Side-chain changes in a minibinder against a bacterial response regulator

An isoleucine near the start of a helix is the most distinctive residue of this site, a greasy side chain set close to a histidine-bearing loop. The target was a DNA-binding response regulator from Pseudomonadota, and the binder was a helical minibinder of 67 residues.

Target sequence: MKTIRIISADDHAIVRSGLKQLMSTTADIAVVGEAANGAEVMSIVRRIPADLLLLDLSLPGIHGSDLIRRLRSEHTGLPIVILSMHNEKDVVTRMLRAGAAGYVTKDAEPETLFAAIRKVAHGGRYIEPALADELVFDMQSSTKLAHAQLSDREMQVLQLIASGRSNGDIGHLLCLSAKTVSTHKTRMLQKLHLKTTADLVRYAIANGLADHLSRPPLAAGESAESDEADLPPATATLQGELPLAPRV

Starting binder sequence: EDEDEEEEEEELLEDYERAYEEVRSGERSPSDAIDEFFERLKRYKDRNRRLFRFLAFIFRYLFRKLQ

A model of the two together, with the target as the first chain:
């Protein structure tokens, strides 16, 4: 049977020892290397063959998303599972966007950690179900990149479509003919890989691009999140209780 | 960053290794070792809640496996 070889990175020796003993209770997972800081992680992944890196976020030195990006660029075949006390949506999202293949909180049962390691070592991705539900509404980042390709005029048209304006209304507001508005709409559909105006509205709402008449102009720091007024505030980050800033 | 905290972690690791070996060798019952080790682990709780919670999950699992 092939053993999954992991490198364990955490700045606490008792944590690394506990993880090593935990893995020794399995027949198929072994710790083959340990690191206590970001520089040691970079060194050991070059020297020791491994199937997976188990990475804590609070390492001294280079750490977090910067470390993950560096490792992914230099070692594209080494999947990374984050094991962390942090379960805040913004933290999890940033680590996954940086290239982590999995995220497990440290308060999960050991069996959850084993399952994550096994799934990721075999080419899959792992995130705890509770976090996955929250992230589905935020994991449209590839579509954000898509709308970054829109011209300024196309963005103006998209925002007005999302606010419920007709092509005629948009034309009057932007001093364009209805035909020109229609041309911008067609180009947007192509750039966003969408087929209908309803798709554009759903896209704009999902990406925080809808403009609401009832909202006053806001300071720069609140522009994109001003649309969070309704029943499911999927991004609690709009309430100013982001746990990320004070913990780092 | 606190040298006293690092020393306490090392002592806790040594205590764990001793307790684990005593249970493994049959010198001590698992329930007695669990109770004593977790009382020591609780002393570190107020200093590092993250460390306590994580170690409690790992060590509870490890002691269960010795039964």
């Amino acid at each position: 049977m092939k053993t999954i070889r992991i490198i364990s990175a955490d700045d606490h020796a008792i944590v690394r020892s506990g993880l090593k003993q935990l893995m020794s209770t399995t027949a198929d997972i072994a710790v083959v290397g340990e690191a206590a800081n970001g520089a040691e992680v970079m060194s050991i992944v070059r020297r020791i063959p491994a199937d997976l890196l188990l990475l804590d976020l609070s390492l001294p030195g280079i750490h977090g998303s910067d470390l993950i990006r560096r490792l992914r660029s230099e070692h594209t075949g080494l999947p990374i599972v984050i094991l962390s006390m942090h379960n805040e949506k913004d933290v999890v999202t940033r680590m996954l966007r940086a290239g982590a293949a999995g995220y497990v909180t440290k308060d999960a049962e050991p069996e959850t950690l084993f399952a994550a390691i096994r799934k990721v070592a075999h080419g899959g991705r792992y995130i705890e179900p509770a976090l996955a539900d929250e992230l589905v509404f935020d994991m449209q980042s590839s579509t954000k990149l898509a709308h970054a390709q829109l011209s300024d005029r196309e963005m103006q048209v998209l925002q007005l479509i999302a606010s419920g304006r007709s092509n005629g209304d948009i034309g009057h507001l932007l001093c364009l003919s209805a035909k020109t508005v229609s041309t911008h709409k067609t180009r947007m559909l192509q750039k966003l890989h969408l087929k209908t105006t309803a798709d554009l509205v759903r896209y704009a709402i999902a990406n925080g691009l809808a403009d609401h008449l009832s909202r006053p102009p806001l300071a720069a720091g609140e522009s994109a999140e001003s649309d969070e007024a309704d029943l499911p505030p999927a991004t609690a980050t709009l309430q100013g209780e982001l746990p990320l800033a004070p913990r780092v | 960053e606190d040298e006293d905290e690092e020393e306490e972690e090392e002592e806790l690791l040594e205590d764990y290794e001793r307790a684990y070996e005593e249970v493994r060798s049959g010198e001590r019952s698992p329930s007695d070792a669990i109770d004593e080790f977790f009382e020591r682990l609780k002393r570190y709780k107020d200093r590092n809640r993250r460390l306590f919670r994580f170690l409690a999950f790992i060590f509870r699992y490890l002691f269960r496996k010795l039964q």

Every structure and every statement about binding came from computation, and nothing was measured.

In the starting model, the binder's first and third helices met around that isoleucine, the target's Ile14. The third helix also ran across the target's Val15, Leu22 and Met85 and the loop from Lys106 to Pro110. All changes were made in the binder, and each variant was compared with the current lead, initially the starting design.

(1) With valine in place of Tyr61, predicted binding was weaker. The tyrosine, on the third helix, had lain against the target's Leu22, Thr25, Pro110, Glu111 and Phe114, whereas the variant could not be placed reliably. Valine was probably too short to cover this broad, largely nonpolar patch.

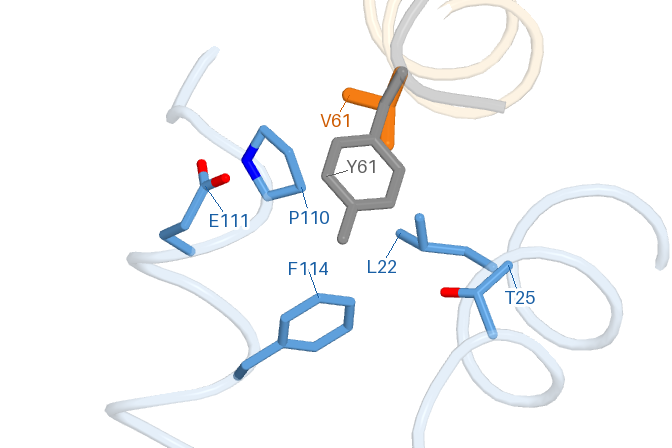
Valine in place of Tyr61 near target Leu22, Pro110 and Phe114, with the old side chain gray, the new one orange and target residues blue. The close-ups each come from a single predicted structure, whose polar contacts are dashed; the text follows the consensus of the predictions, so the two can differ.

(2) Leucine in place of Ile58, together with valine in place of Tyr61, weakened the modelled interaction. Ile58 had rested on the target's Gly18 and Leu22, and no dependable binding position emerged for the variant. Since the valine had been unfavorable alone, the leucine's effect could not be judged.

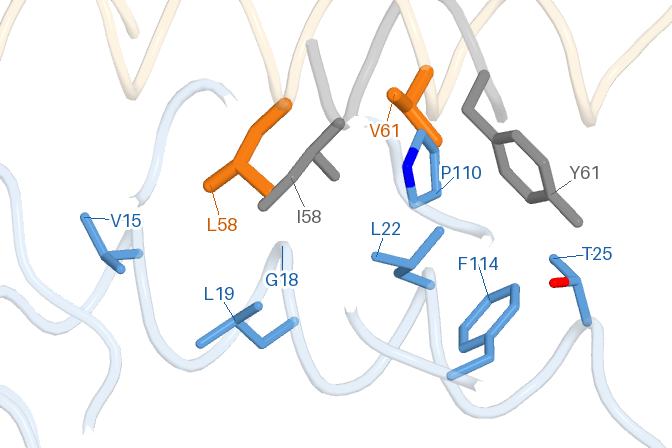
Leucine at 58 and valine at 61, with target Gly18, Leu22, Pro110 and Phe114.

(3) Tryptophan in place of Leu13 and methionine in place of Leu51 made predicted binding much stronger. On the first helix, Leu13 had touched only the target's Ile14, while the tryptophan extended over Ser17 and Gly18 too. On the third, Leu51 had just grazed the target's Val15, while the methionine settled against His12, Val15 and Met85. The binder's Phe54 lost contact with target Leu19. A broad ring over small residues and a flexible chain in a recess plausibly buried more surface, though their contributions were not separated. The current lead took on both changes.

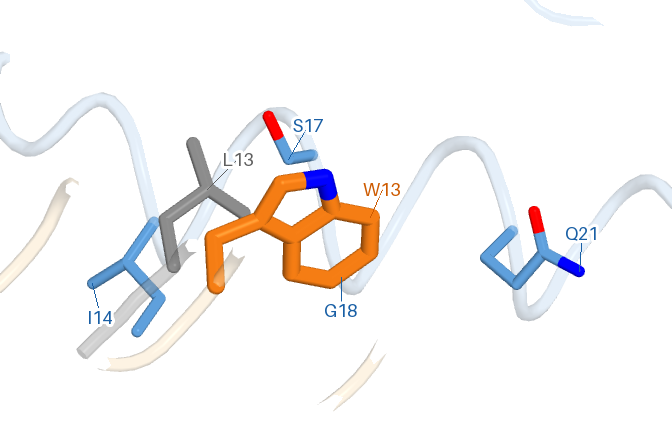
Tryptophan in place of Leu13, with target Ile14, Ser17, Gly18 and Gln21.

(4) Glutamate in place of Phe54, combined with histidine in place of Tyr61, was expected to hurt greatly. Phe54 had sat against the target's Leu83 and Lys106, and Tyr61 on the patch around Leu22; the variant's placement was uncertain. A charge in a greasy pocket or a smaller, more polar ring could each have been responsible.

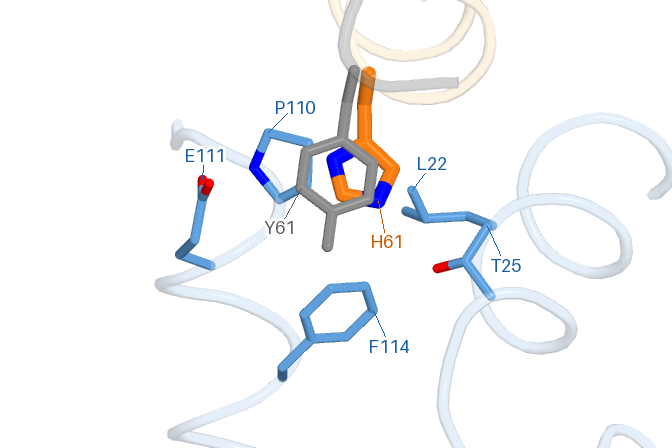
Histidine in place of Tyr61, laid onto the earlier design's pose, with target Leu22, Thr25, Pro110 and Phe114.

(5) Arginine in place of Lys65 left the modelled interaction far weaker. The lysine, near the end of the third helix, had touched the target's Thr25, and the variant found no trustworthy fit. That peripheral contact did not explain so large a loss from a change that preserved charge.

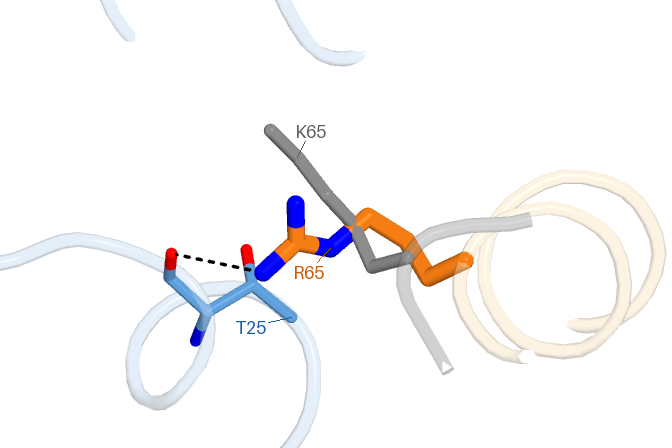
Arginine in place of Lys65, with target Thr25.

(6) Tyrosine in place of Glu9 was expected to hurt. This first-helix glutamate had hydrogen-bonded to the target's His12 and leaned on His12 and Ile14; the tyrosine kept only Ile14. The binder shifted, its Phe54 regaining target Leu19 and its Phe59 leaving Ile14. The carboxylate's bond to the histidine may have helped hold the helix in position.

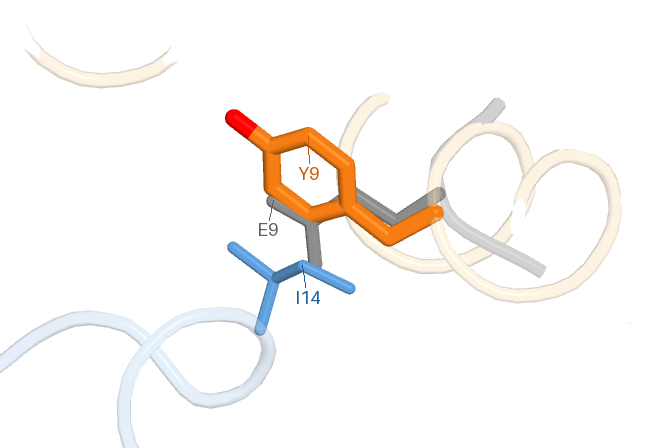
Tyrosine in place of Glu9 beside target Ile14, with the old binder laid onto the new pose.

(7) With isoleucine in place of Tyr61, predicted binding was much weaker. The ring's contacts, from the target's Leu22 to Phe114, gave way to a complex that could not be modelled with confidence. As with valine, a branched nonpolar chain apparently could not replace the reach and flat face of tyrosine.

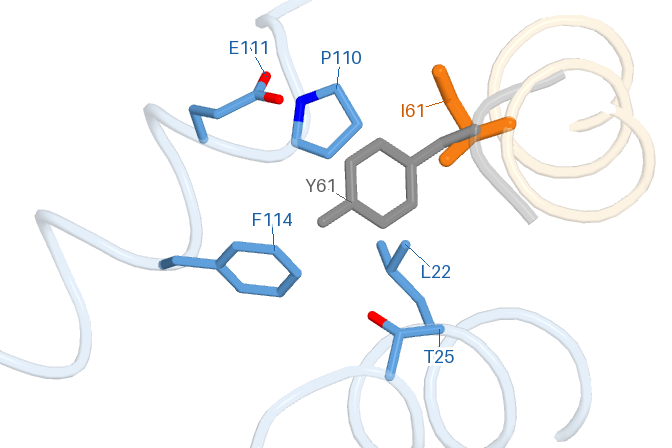
Isoleucine in place of Tyr61, with target Leu22, Thr25, Pro110, Glu111 and Phe114.

(8) Leucine in place of Arg50 left predicted binding essentially unchanged. Both side chains lay against the target's Met85 from the third helix, suggesting that this contact relied on hydrocarbon more than charge. The current lead kept arginine.

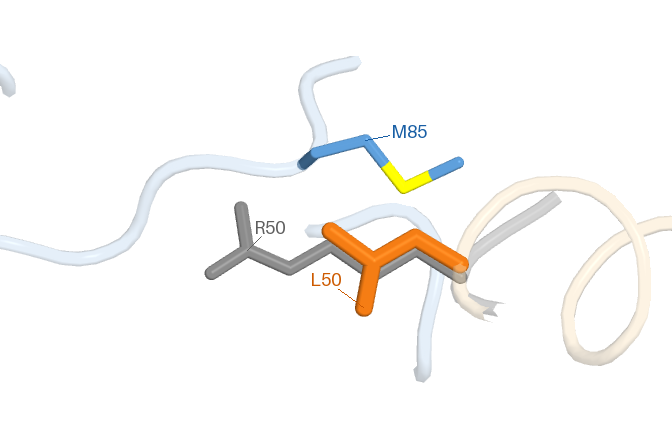
Leucine in place of Arg50, with target Met85.

(9) Phenylalanine in place of Lys45 strengthened the modelled interaction. The lysine, on the second helix, had made no lasting contact, but the ring reached the target's Ile14. The binder's Glu9 also gained a hydrogen bond to that residue's backbone. The ring probably enclosed the isoleucine more completely, and the variant became the current lead.

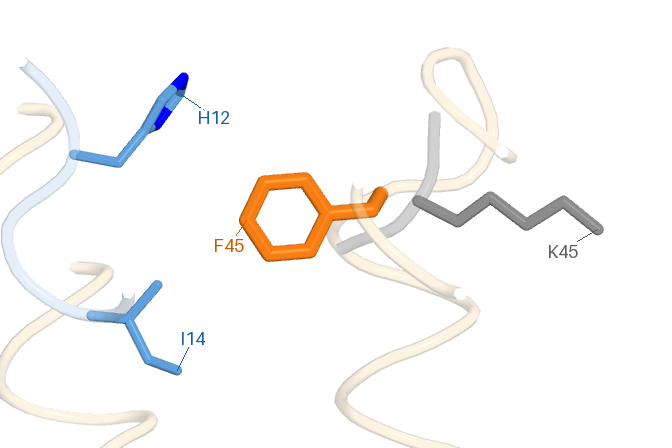
Phenylalanine in place of Lys45 near target His12 and Ile14, with the old binder laid onto the new pose.

(10) Aspartate in place of Glu5 and proline in place of Leu12 were together expected to hurt severely. Glu5 had only brushed the target's His12, while Leu12 had pressed on its Ile14. No reliable complex was obtained. Proline disrupts helical hydrogen bonding and was the likelier cause, although neither of these first-helix changes was tested alone.

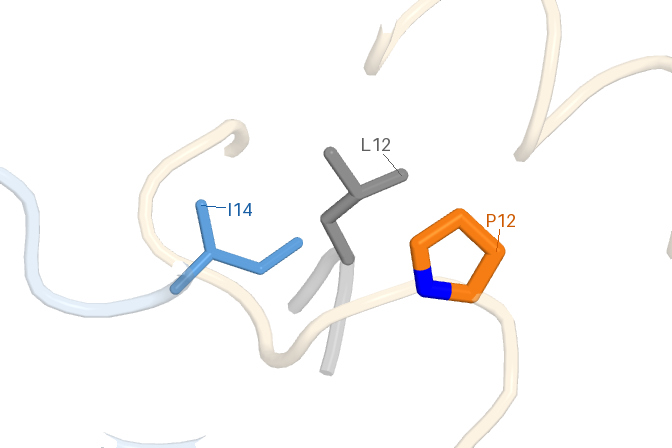
Proline in place of Leu12, laid onto the earlier design's pose, with target Ile14.

(11) Alanine in place of Met51, with histidine in place of Phe54, made the modelled interaction much weaker. The methionine had contacted the target's His12, Val15 and Met85, and the phenylalanine its Val15, Leu83 and Lys106. The variant's position was left in doubt, perhaps because shrinking one side chain and making the other polar removed much of the nonpolar cover around Val15.

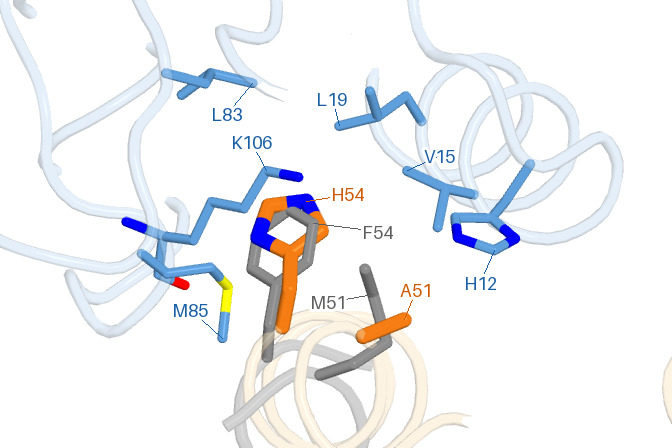
Alanine at 51 and histidine at 54, with target His12, Val15, Leu83, Met85 and Lys106.

(12) For tryptophan in place of Met51, predicted binding fell sharply. The methionine's fit among the target's His12, Val15 and Met85 was lost, with no convincing arrangement replacing it. This recess had accommodated leucine and methionine but was probably too tight for a rigid double ring.

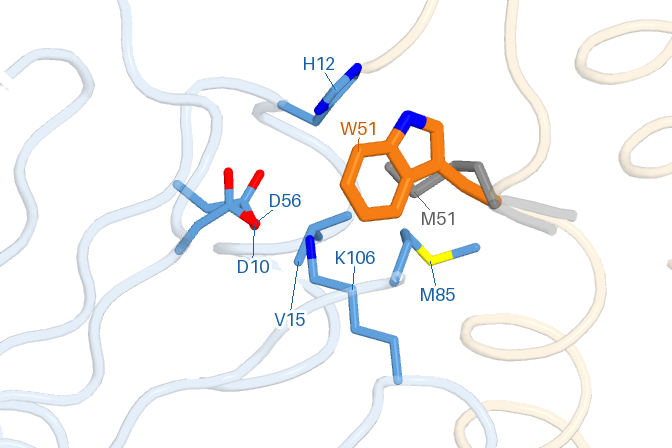
Tryptophan in place of Met51, with target Asp10, His12, Val15, Met85 and Lys106.

(13) Arginine in place of Phe57 was expected to help. From the third helix, the phenylalanine had merely lain against the target's Asp107 and Glu109. Arginine kept those contacts, reached Pro110, formed a salt bridge with Glu109 and hydrogen-bonded to the backbone of Lys106 and Asp107. A positively charged hydrogen-bond donor appeared to suit this acidic loop better, and the change entered the current lead.

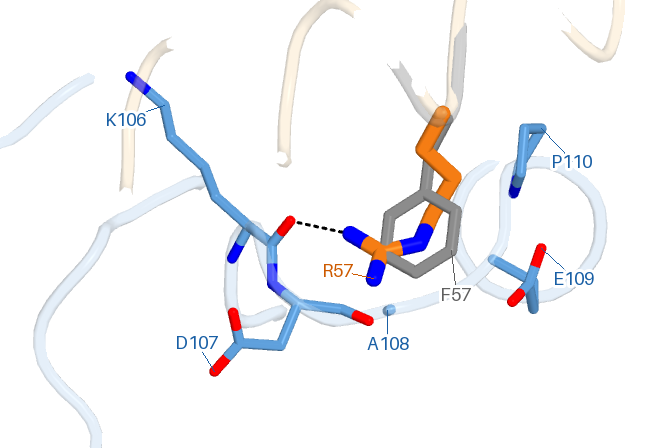
Arginine in place of Phe57, with the target loop from Lys106 to Pro110.

(14) Proline in place of Glu1 and arginine in place of Ser25 made no appreciable difference to predicted binding. The proline, at the binder's tip, picked up a contact with the target's Asp11 that the glutamate had lacked. Binder position 25, on the first helix, stayed clear of the target. Neither change was kept.

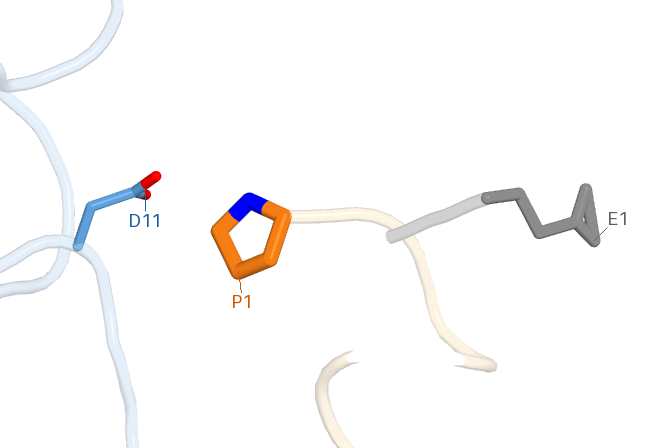
Proline in place of Glu1 near target Asp11, with the old binder laid onto the new pose.

(15) With arginine in place of Lys42 and leucine in place of Tyr44, the modelled interaction got weaker. Neither second-helix position engaged the target consistently, before or after, although the binder's Trp13 recovered a contact with target Ile14. The contacts did not account for the loss; altered packing within the binder was one possibility.

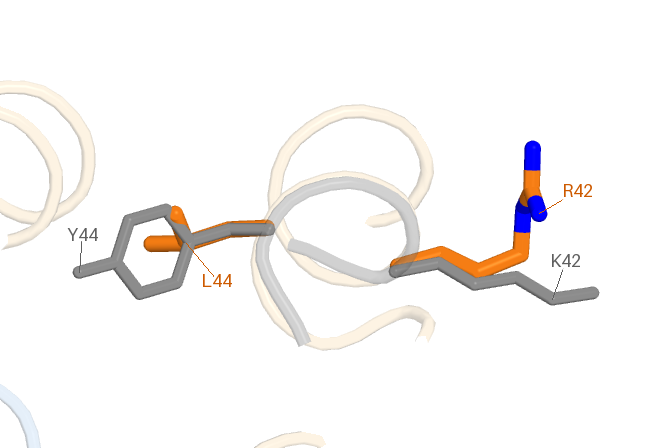
Arginine at 42 and leucine at 44, with no target residue close enough to be drawn.

(16) Glutamine in place of Phe54 gave far weaker predicted binding. The ring had sat among the target's Val15, Leu83 and Lys106, and without it the binder could not be positioned with any certainty. This isolated change suggested that the pocket disfavored polar side chains, consistent with the earlier variants containing glutamate or histidine here.

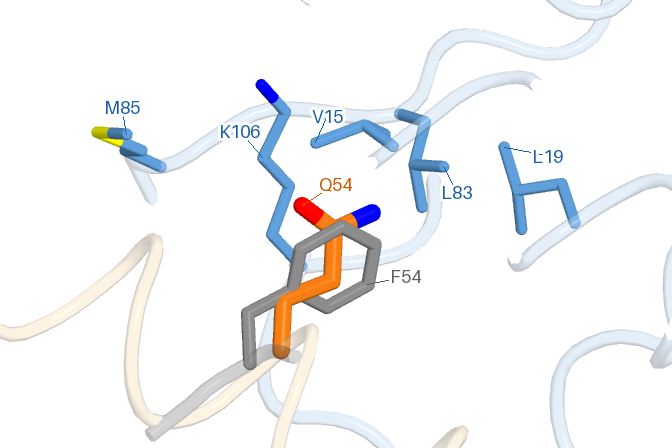
Glutamine in place of Phe54, with target Val15, Leu19, Leu83, Met85 and Lys106.

(17) Arginine in place of Glu10 was expected neither to help nor to hurt. Neither side chain held a contact with the target, so the charge reversal on the first helix presumably affected only solvent-facing surface. The current lead retained glutamate.

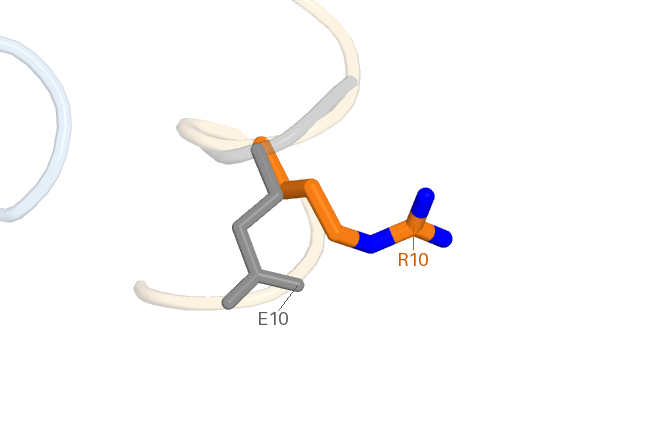
Arginine in place of Glu10, with no target residue near enough to be shown.

The best design overall was variant 13, which carried Trp13, Phe45, Met51 and Arg57. Its interface was modelled with confidence, and its predicted binding was much stronger than that of the starting design.

Final binder sequence: EDEDEEEEEEELWEDYERAYEEVRSGERSPSDAIDEFFERLKRYFDRNRRMFRFLARIFRYLFRKLQ

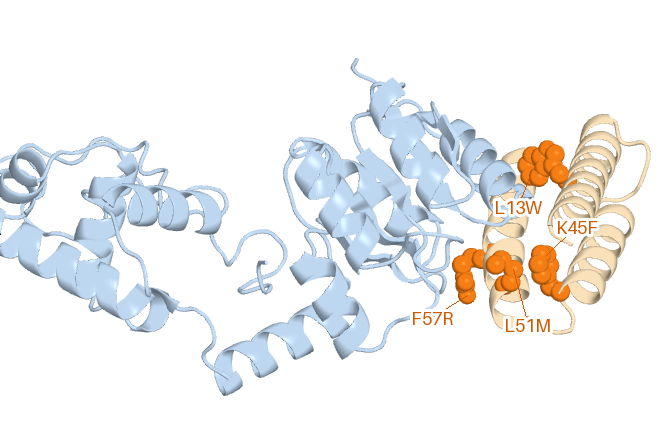
The final complex, with the target pale blue, the binder pale orange and the side chains that differ from the start as orange spheres.

Taken together, the predictions favored a nonpolar center with polar partners at its rim. The target's Ile14 was enclosed by the binder's Leu12, Phe45, Leu55 and Phe59, with Trp13 nearby over target Ser17 and Gly18. The models preferred phenylalanine at binder position 54, against target Val15 and Leu83, and tyrosine at 61, across target Leu22, Pro110 and Phe114. Position 51 favored a slender nonpolar chain, with methionine in the best design.

At the rim, they favored glutamate at binder position 9 for the target's His12 and arginine at 57 for its acidic loop. The final model also paired binder Glu6 with target Arg16 and binder Arg64 with target Glu111, though neither position was varied. Binder positions 1, 10, 25 and 50 tolerated the changes tried. The predictions argued against polar residues at 54, smaller branched chains at 61, tryptophan at 51, tyrosine at 9, the unexplained arginine at 65 and, probably, proline within the first helix.